Side-chain choices for a nanobody against a DUF4258 domain-containing protein

An exposed beta sheet poses two chemical problems for a binder. Its edge offers backbone groups that need hydrogen-bond partners, while its face mixes greasy side chains with polar ones. Our target, a DUF4258 domain-containing protein, presented both to a nanobody. All structures and binding effects here were computed, and none was measured in a laboratory.

The target sequence was: MHFTGVKVFSATKAKEREELGDHVTRWLRSNADLEVVDRVVRQSSDNEFHCLTIVLFYRERGAA

The starting nanobody was: ELQLVESGGGLVQAGGSLTVSCAASGRTSNLGYLGWSRQAPGKERELVAGILINDLIFYADSVKGRFTISRDNAKNTLYLQMNSLKPEDTAMYYCAALYAGIGVLVSVNAIKYWGQGTQVTVSG

In silico complex, binder last:
């Protein structure tokens, strides 16, 4: 998969994690000219913190 | 201010290995992205690999499985170990960085901090 850019969303608080999908959706709607070619979701934890990270790999329309 | 200096480039035969380094100085804390891009002759600069927040690592598909990115926080140094090199890997390799923020957008056009580059040439 060829990509030209990466957009990273992350959240560490429970409320932020619950809302993260809405943030991703709004970004996609505002950037409809971009083609998402892959995504990675990562949850990481230690004794004190839980972090959810969503990484979108995209390319610009017509860049190929 | 953040400064990035690459080193370790050189000439290597196809199938060989090489490690390039990037020394970071200045304000080196709170980076949201630290990674490598490259520019081959006659082509646009492209992302190669990067370290994001939470130690999340990505690679371009063309180098996945052959290249390994790593960093030594005590030395403020970023590395790219390149194995099984091919002639198409010939390029100027640039270290690049962005500070953390609410969201991080990693693209060649959005990256603010670049090193001067180190040349990697793969023959054969």
């Amino acid at each position: 998969m060829h990509f030209t850019g990466v957009k990273v969303f992350s959240a560490t608080k429970a409320k932020e994690r619950e809302e993260l999908g809405d943030h991703v959706t709004r970004w996609l709607r505002s950037n409809a000219d971009l083609e998402v070619v892959d995504r990675v979701v990562r949850q990481s934890s230690d004794n004190e913190f839980h972090c959810l990270t969503i990484v979108l790999f995209y390319r610009e329309r017509g860049a190929a | 201010e953040l400064q990035l200096v690459e080193s370790g480039g050189g000439l290597v035969q196809a199938g060989g290995s090489l490690t390039v380094s990037c020394a970071a100085s200045g304000r080196t804390s709170n980076l949201g992205y630290l990674g490598w891009s490259r520019q081959a002759p006659g082509k646009e600069r492209e992302l190669v690999a990067g370290i994001l927040i939470n130690d999340l690592i990505f690679y371009a598909d063309s180098v996945k499985g052959r290249f390994t990115i790593s960093r030594d926080n005590a030395k403020n140094t970023l590395y790219l170990q390149m194995n099984s090199l091919k002639p198409e890997d010939t390029a100027m390799y640039y270290c690049a960085a962005l500070y953390a923020g609410i969201g991080v957008l990693v693209s060649v056009n959005a990256i603010k901090y670049w090193g001067q580059g180190t040349q990697v040439t793969v023959s054969g």

Residues were numbered sequentially along each chain, without an antibody scheme. In the nanobody's CDR3 loop, V104 and V106 paired backbone to backbone with target V8 and V6, while CDR2 covered the sheet's face. Each candidate carried one nanobody mutation on the template, meaning the best design so far.

Following N54Y, the nanobody was predicted to bind about as tightly as the template, which stayed unchanged. This CDR2 asparagine had hydrogen-bonded to target S44 and T53, whereas tyrosine rested against target C51. The new packing may have offset the lost bonds.

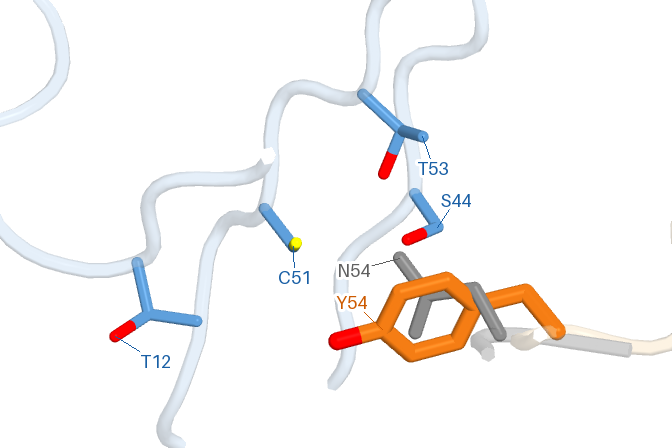
N54Y is shown near target S44, C51 and T53, with the old side chain gray, the new one orange and target residues blue. Here and below, any dashes link polar atoms that lie close in one sampled model; only those that persist from model to model count as bonds in the text.

Scoring placed S107Y below the template in predicted binding. The CDR3 serine had only grazed target T4, G5 and Y58, and the tyrosine variant could not be positioned reliably. Perhaps there was no room for a ring.

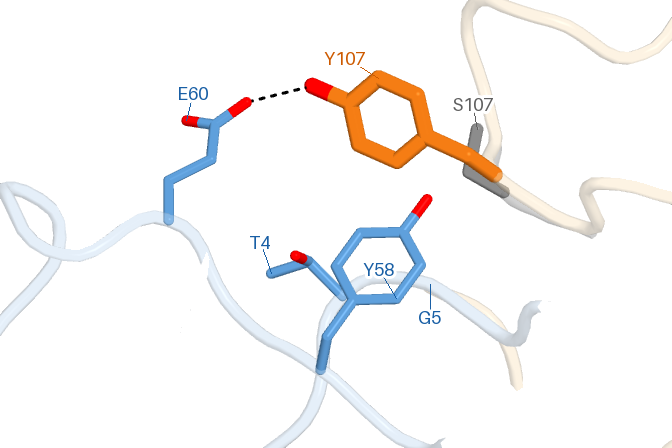
S107Y is shown near target T4, G5, Y58 and E60.

When F58K was introduced, predicted binding weakened. In CDR2, phenylalanine had nestled against target F3, V6 and F57. The lysine variant gave no trustworthy model, but a charge would probably suit that hydrophobic patch poorly.

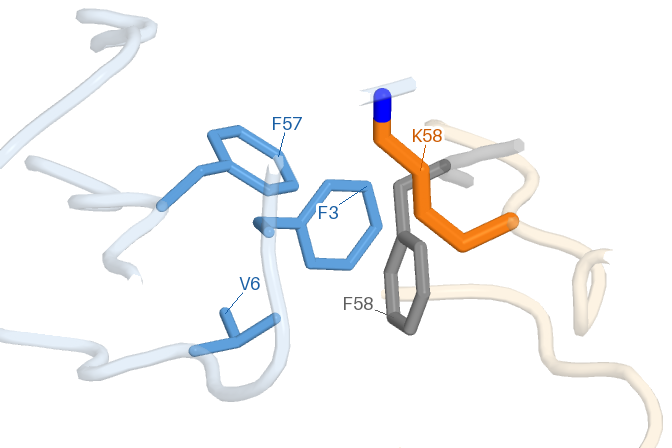
F58K is shown near target F3, V6 and F57.

Candidate S107A showed a gain in computed affinity and became the template. Alanine brushed target T4, G5 and Y58 just as serine had, so the contacts did not explain the gain. Together with the tyrosine result, it suggested a preference for something small and nonpolar.

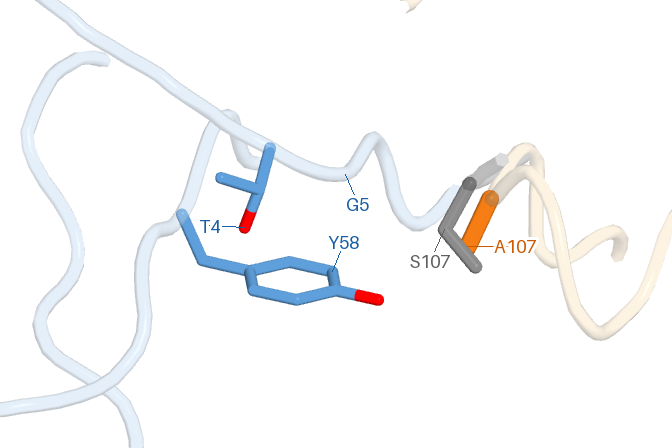
S107A is shown near target T4, G5 and Y58.

With Y59P, the nanobody was predicted to underperform the template. Either residue at this CDR2 position made only glancing contact with target F3, but nanobody I53 lost its packing against target T53. Proline, which restricts the backbone and lacks an amide hydrogen, may have distorted the neighboring segment.

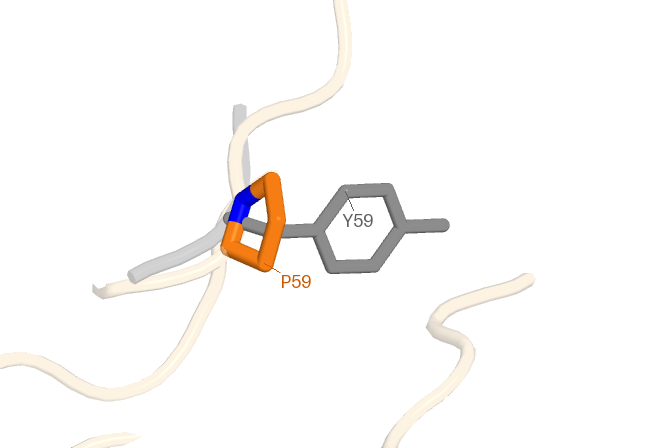
Y59P is shown with no target residue close enough to be drawn.

Swapping in I53Y left a weaker predicted binder. The CDR2 isoleucine had sat against target T53, while tyrosine merely skimmed target S10, C51 and T53. Nanobody L56 also lost its packing on that threonine, suggesting that the ring disturbed the local fit.

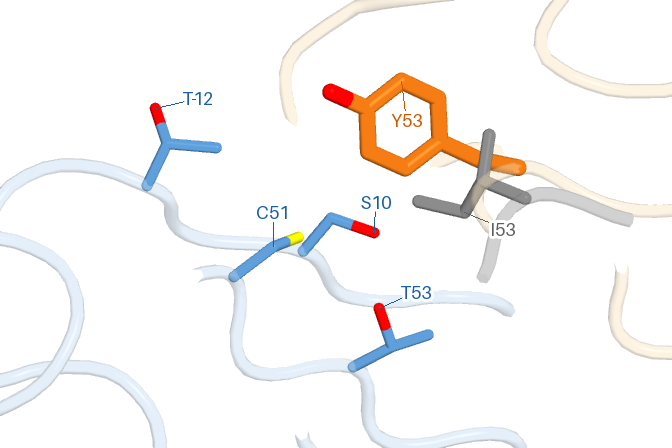
I53Y is shown near target S10, C51 and T53.

Following F58M, the nanobody was expected to bind far less tightly. With no dependable model of this complex, the cause remained uncertain. Methionine is hydrophobic, but its flexible chain may have been a poor substitute for a flat ring against target F3, V6 and F57.

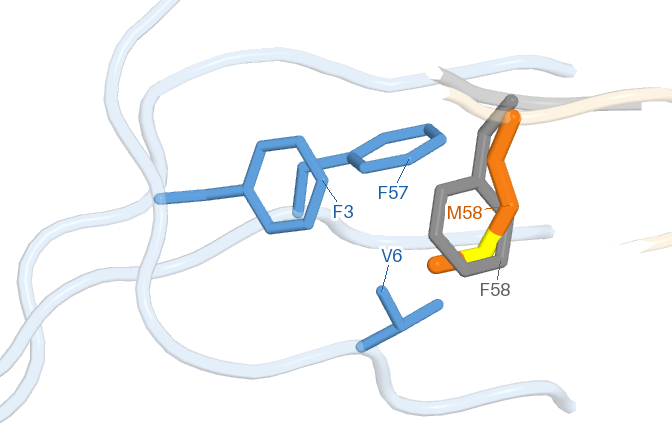
F58M is shown near target F3, V6 and F57.

Scoring put L56I about level with the template in predicted binding, and leucine stayed. Both isomers at this CDR2 position lay against target R42 and T53. Isoleucine also reached target V55, but nanobody N54 lost its packing against target C51, plausibly an even trade.

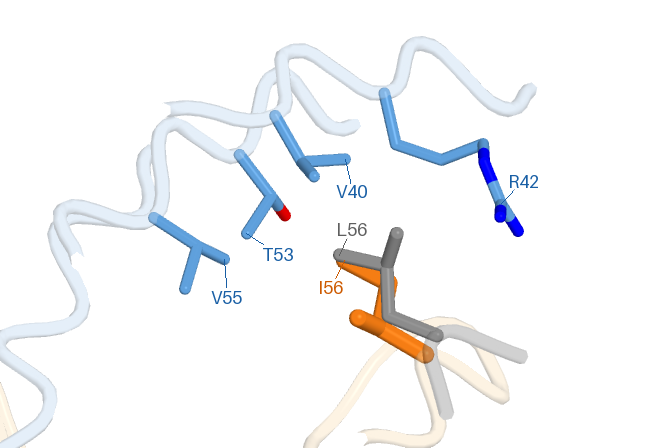
L56I is shown near target R42, T53 and V55.

When G103E was introduced, predicted binding improved greatly, and the mutation was carried forward. The CDR3 glycine had scarcely met target K7 and V8. Glutamate lay against target K7 and F9, formed a salt bridge with that lysine and hydrogen-bonded to target H23 on a helix. The backbone of nanobody G101 also gained a hydrogen bond to target S10. Filling unused space with a complementary charge probably explained the improvement.

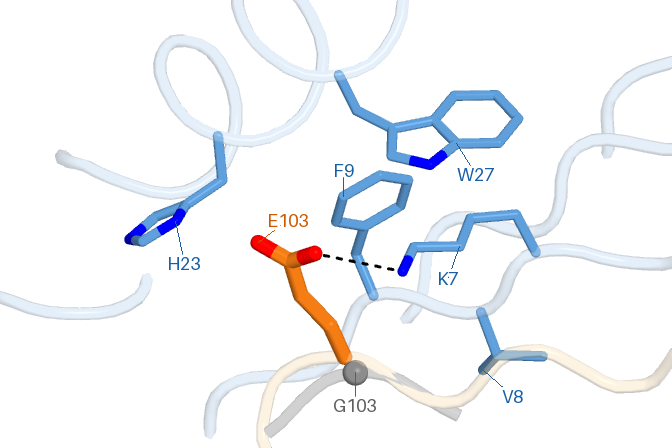
G103E is shown near target K7, V8, F9 and H23.

Candidate L52W showed a large loss in computed affinity. The CDR2 leucine had fitted against target V8 and V55, two hydrophobic residues on the sheet. Tryptophan was probably too bulky there, although no reliable arrangement emerged to confirm it.

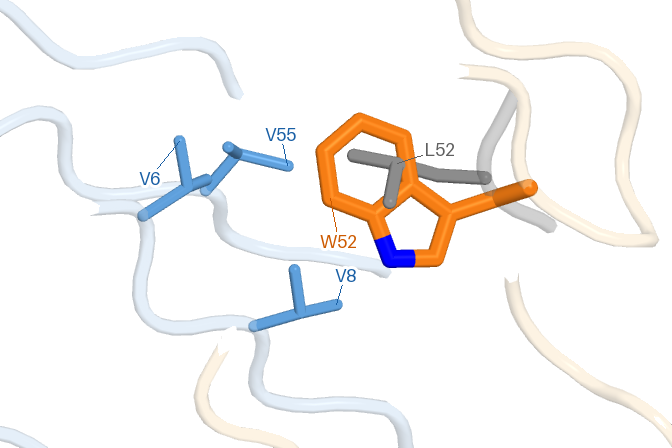
L52W is shown near target V6, V8 and V55.

With I53V, the nanobody was predicted to outperform the template, and so replaced it. Isoleucine had pressed against target S10 and T53, while the shorter valine only brushed these and target V8. Nanobody G101 lost its bond to target S10, but nanobody N54 gained a hydrogen bond to the backbone of target R42 and packing against target T53. Nanobody I102 also settled against target H23. Trimming one carbon may have let both loops seat better.

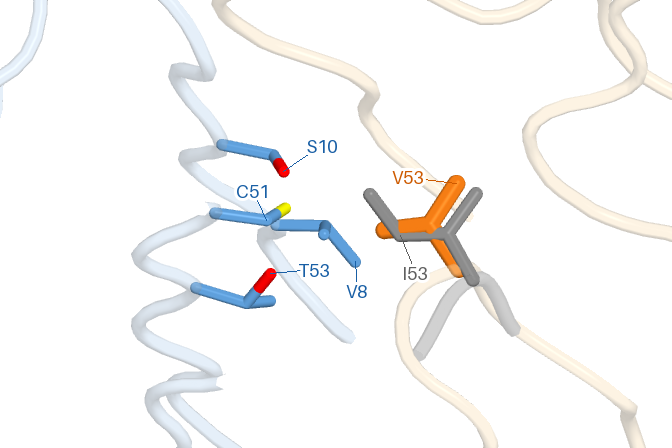
I53V is shown near target V8, S10 and T53.

Swapping in I102Q left a predicted binder of about equal strength, and isoleucine was kept. Both CDR3 residues paired with the backbone of target S10. Glutamine exchanged packing against target E16 and H23 for a hydrogen bond to that glutamate. This may have compensated, even though nanobody E103 lost its bond to target H23 and nanobody N54 its packing against target C51.

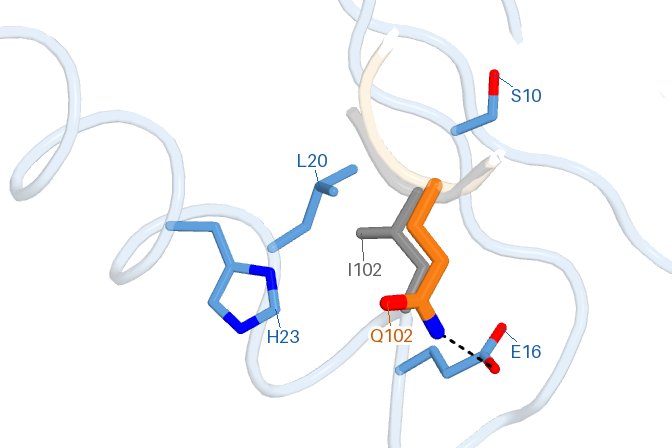
I102Q is shown near target S10, E16 and H23.

Following Y59A, the nanobody was expected to bind about as tightly as the template, which kept its tyrosine. Both side chains hardly reached target F3. The ring thus seemed dispensable, supporting the idea that proline's earlier penalty came from the backbone.

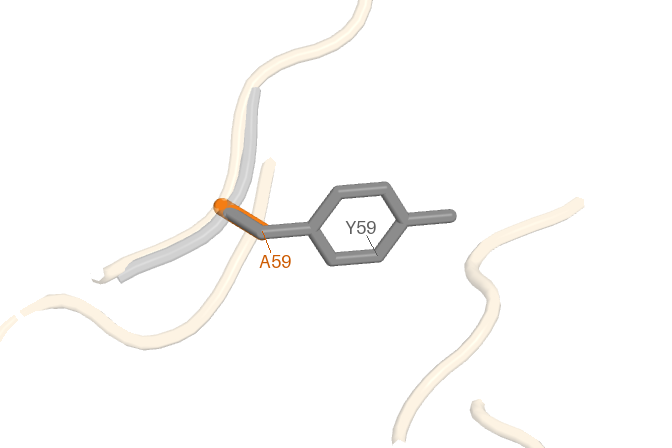
Y59A is shown with no target residue close enough to be drawn.

Scoring placed F58A far below the template in predicted binding. Alanine still met target F57 but no longer reached target F3 or V6. Packing was also lost between nanobody N54 and target C51 and T53, and between nanobody I102 and target H23. The ring therefore seemed to steady the interface well beyond its own patch.

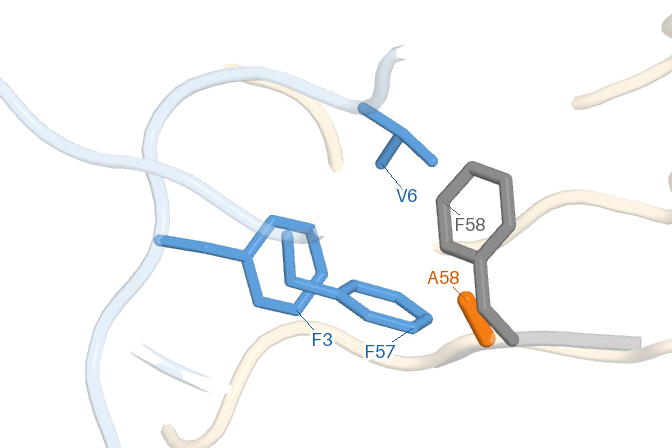
F58A is shown near target F3, V6 and F57.

When L52I was introduced, modelled binding weakened. Isoleucine kept leucine's contacts with target V8 and V55, and nanobody V53 gained packing against target T53. However, nanobody N54 lost its bond to the backbone of target R42 and its packing against target C51 and T53. Branching closer to the backbone may have nudged CDR2 out of position.

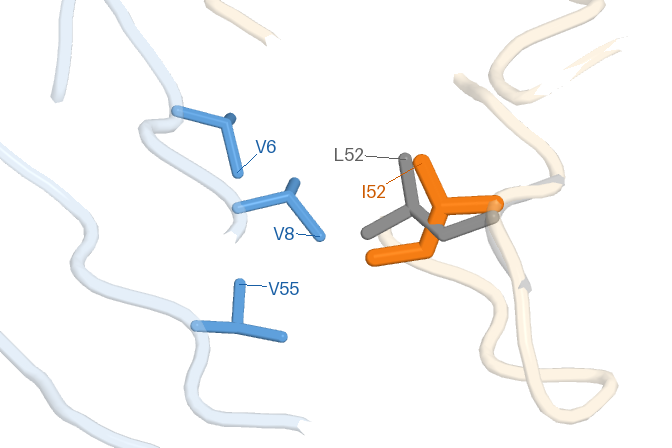
L52I is shown near target V6, V8 and V55.

Candidate I102M showed essentially no change in computed affinity and was not retained. Methionine preserved the backbone pairing with target S10 and the packing against target E16 and H23, and extended to target L20. Its greater flexibility may have cancelled any benefit from that reach.

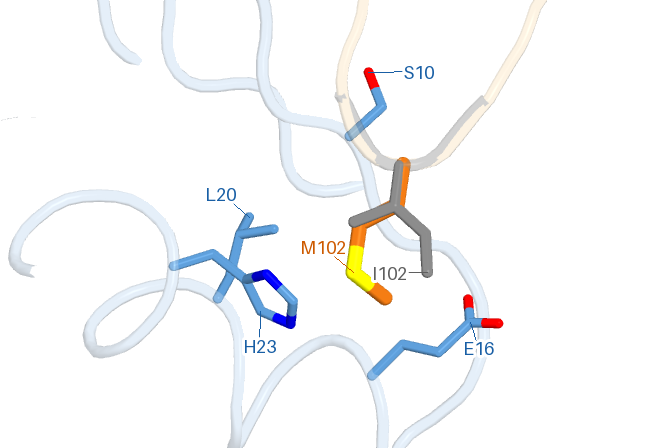
I102M is shown near target S10, E16, L20 and H23.

With E103H, the nanobody was predicted to underperform the template. Histidine still lay against target K7 and F9, and both packed against and hydrogen-bonded to target H23. But the salt bridge was gone, and nanobody I102 lost its packing against target E16 and H23. The missing charge probably mattered, though the disturbed neighbor may have contributed.

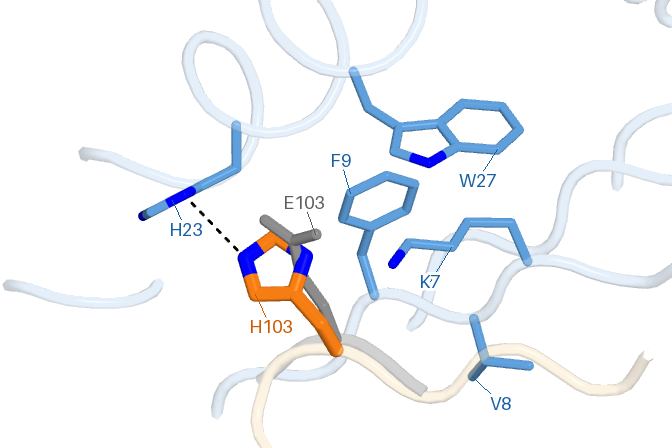
E103H is shown near target K7, F9 and H23.

The best design overall carried I53V, G103E and S107A. It ranked far above the start in predicted binding, and its interface was modelled with confidence.

Its sequence was: ELQLVESGGGLVQAGGSLTVSCAASGRTSNLGYLGWSRQAPGKERELVAGILVNDLIFYADSVKGRFTISRDNAKNTLYLQMNSLKPEDTAMYYCAALYAGIEVLVAVNAIKYWGQGTQVTVSG

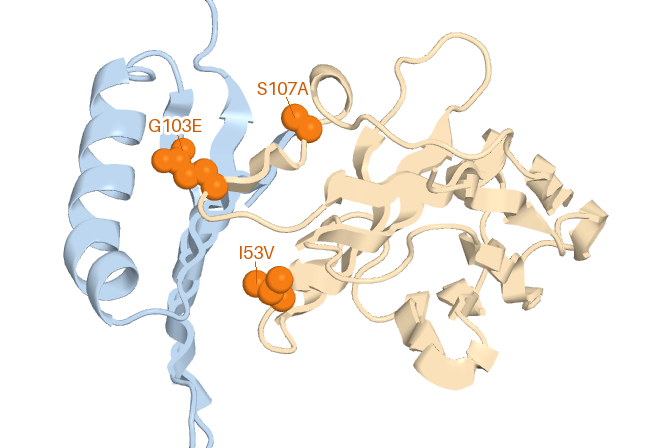
The whole final complex is shown with the target pale blue, the nanobody pale orange and the side chains that differ from the start as orange spheres.

So what did this target want? On the sheet's face, the predictions favored an aromatic ring at nanobody F58, against target F3, V6 and F57, and leucine at nanobody position 52, against target V8 and V55. Along the edge, the best design paired its CDR3 backbone with target V6, V8 and S10, and the predictions favored an acidic side chain at nanobody position 103, within reach of target K7 and H23.

Elsewhere on the nanobody, they favored compact residues, valine at 53 and alanine at 107, and tolerated the substitutions tried at 54, 56 and 102. They argued against large rings at 52, 53 and 107, isoleucine at 52, proline at 59, and giving up either the charge at 103 or the ring at 58.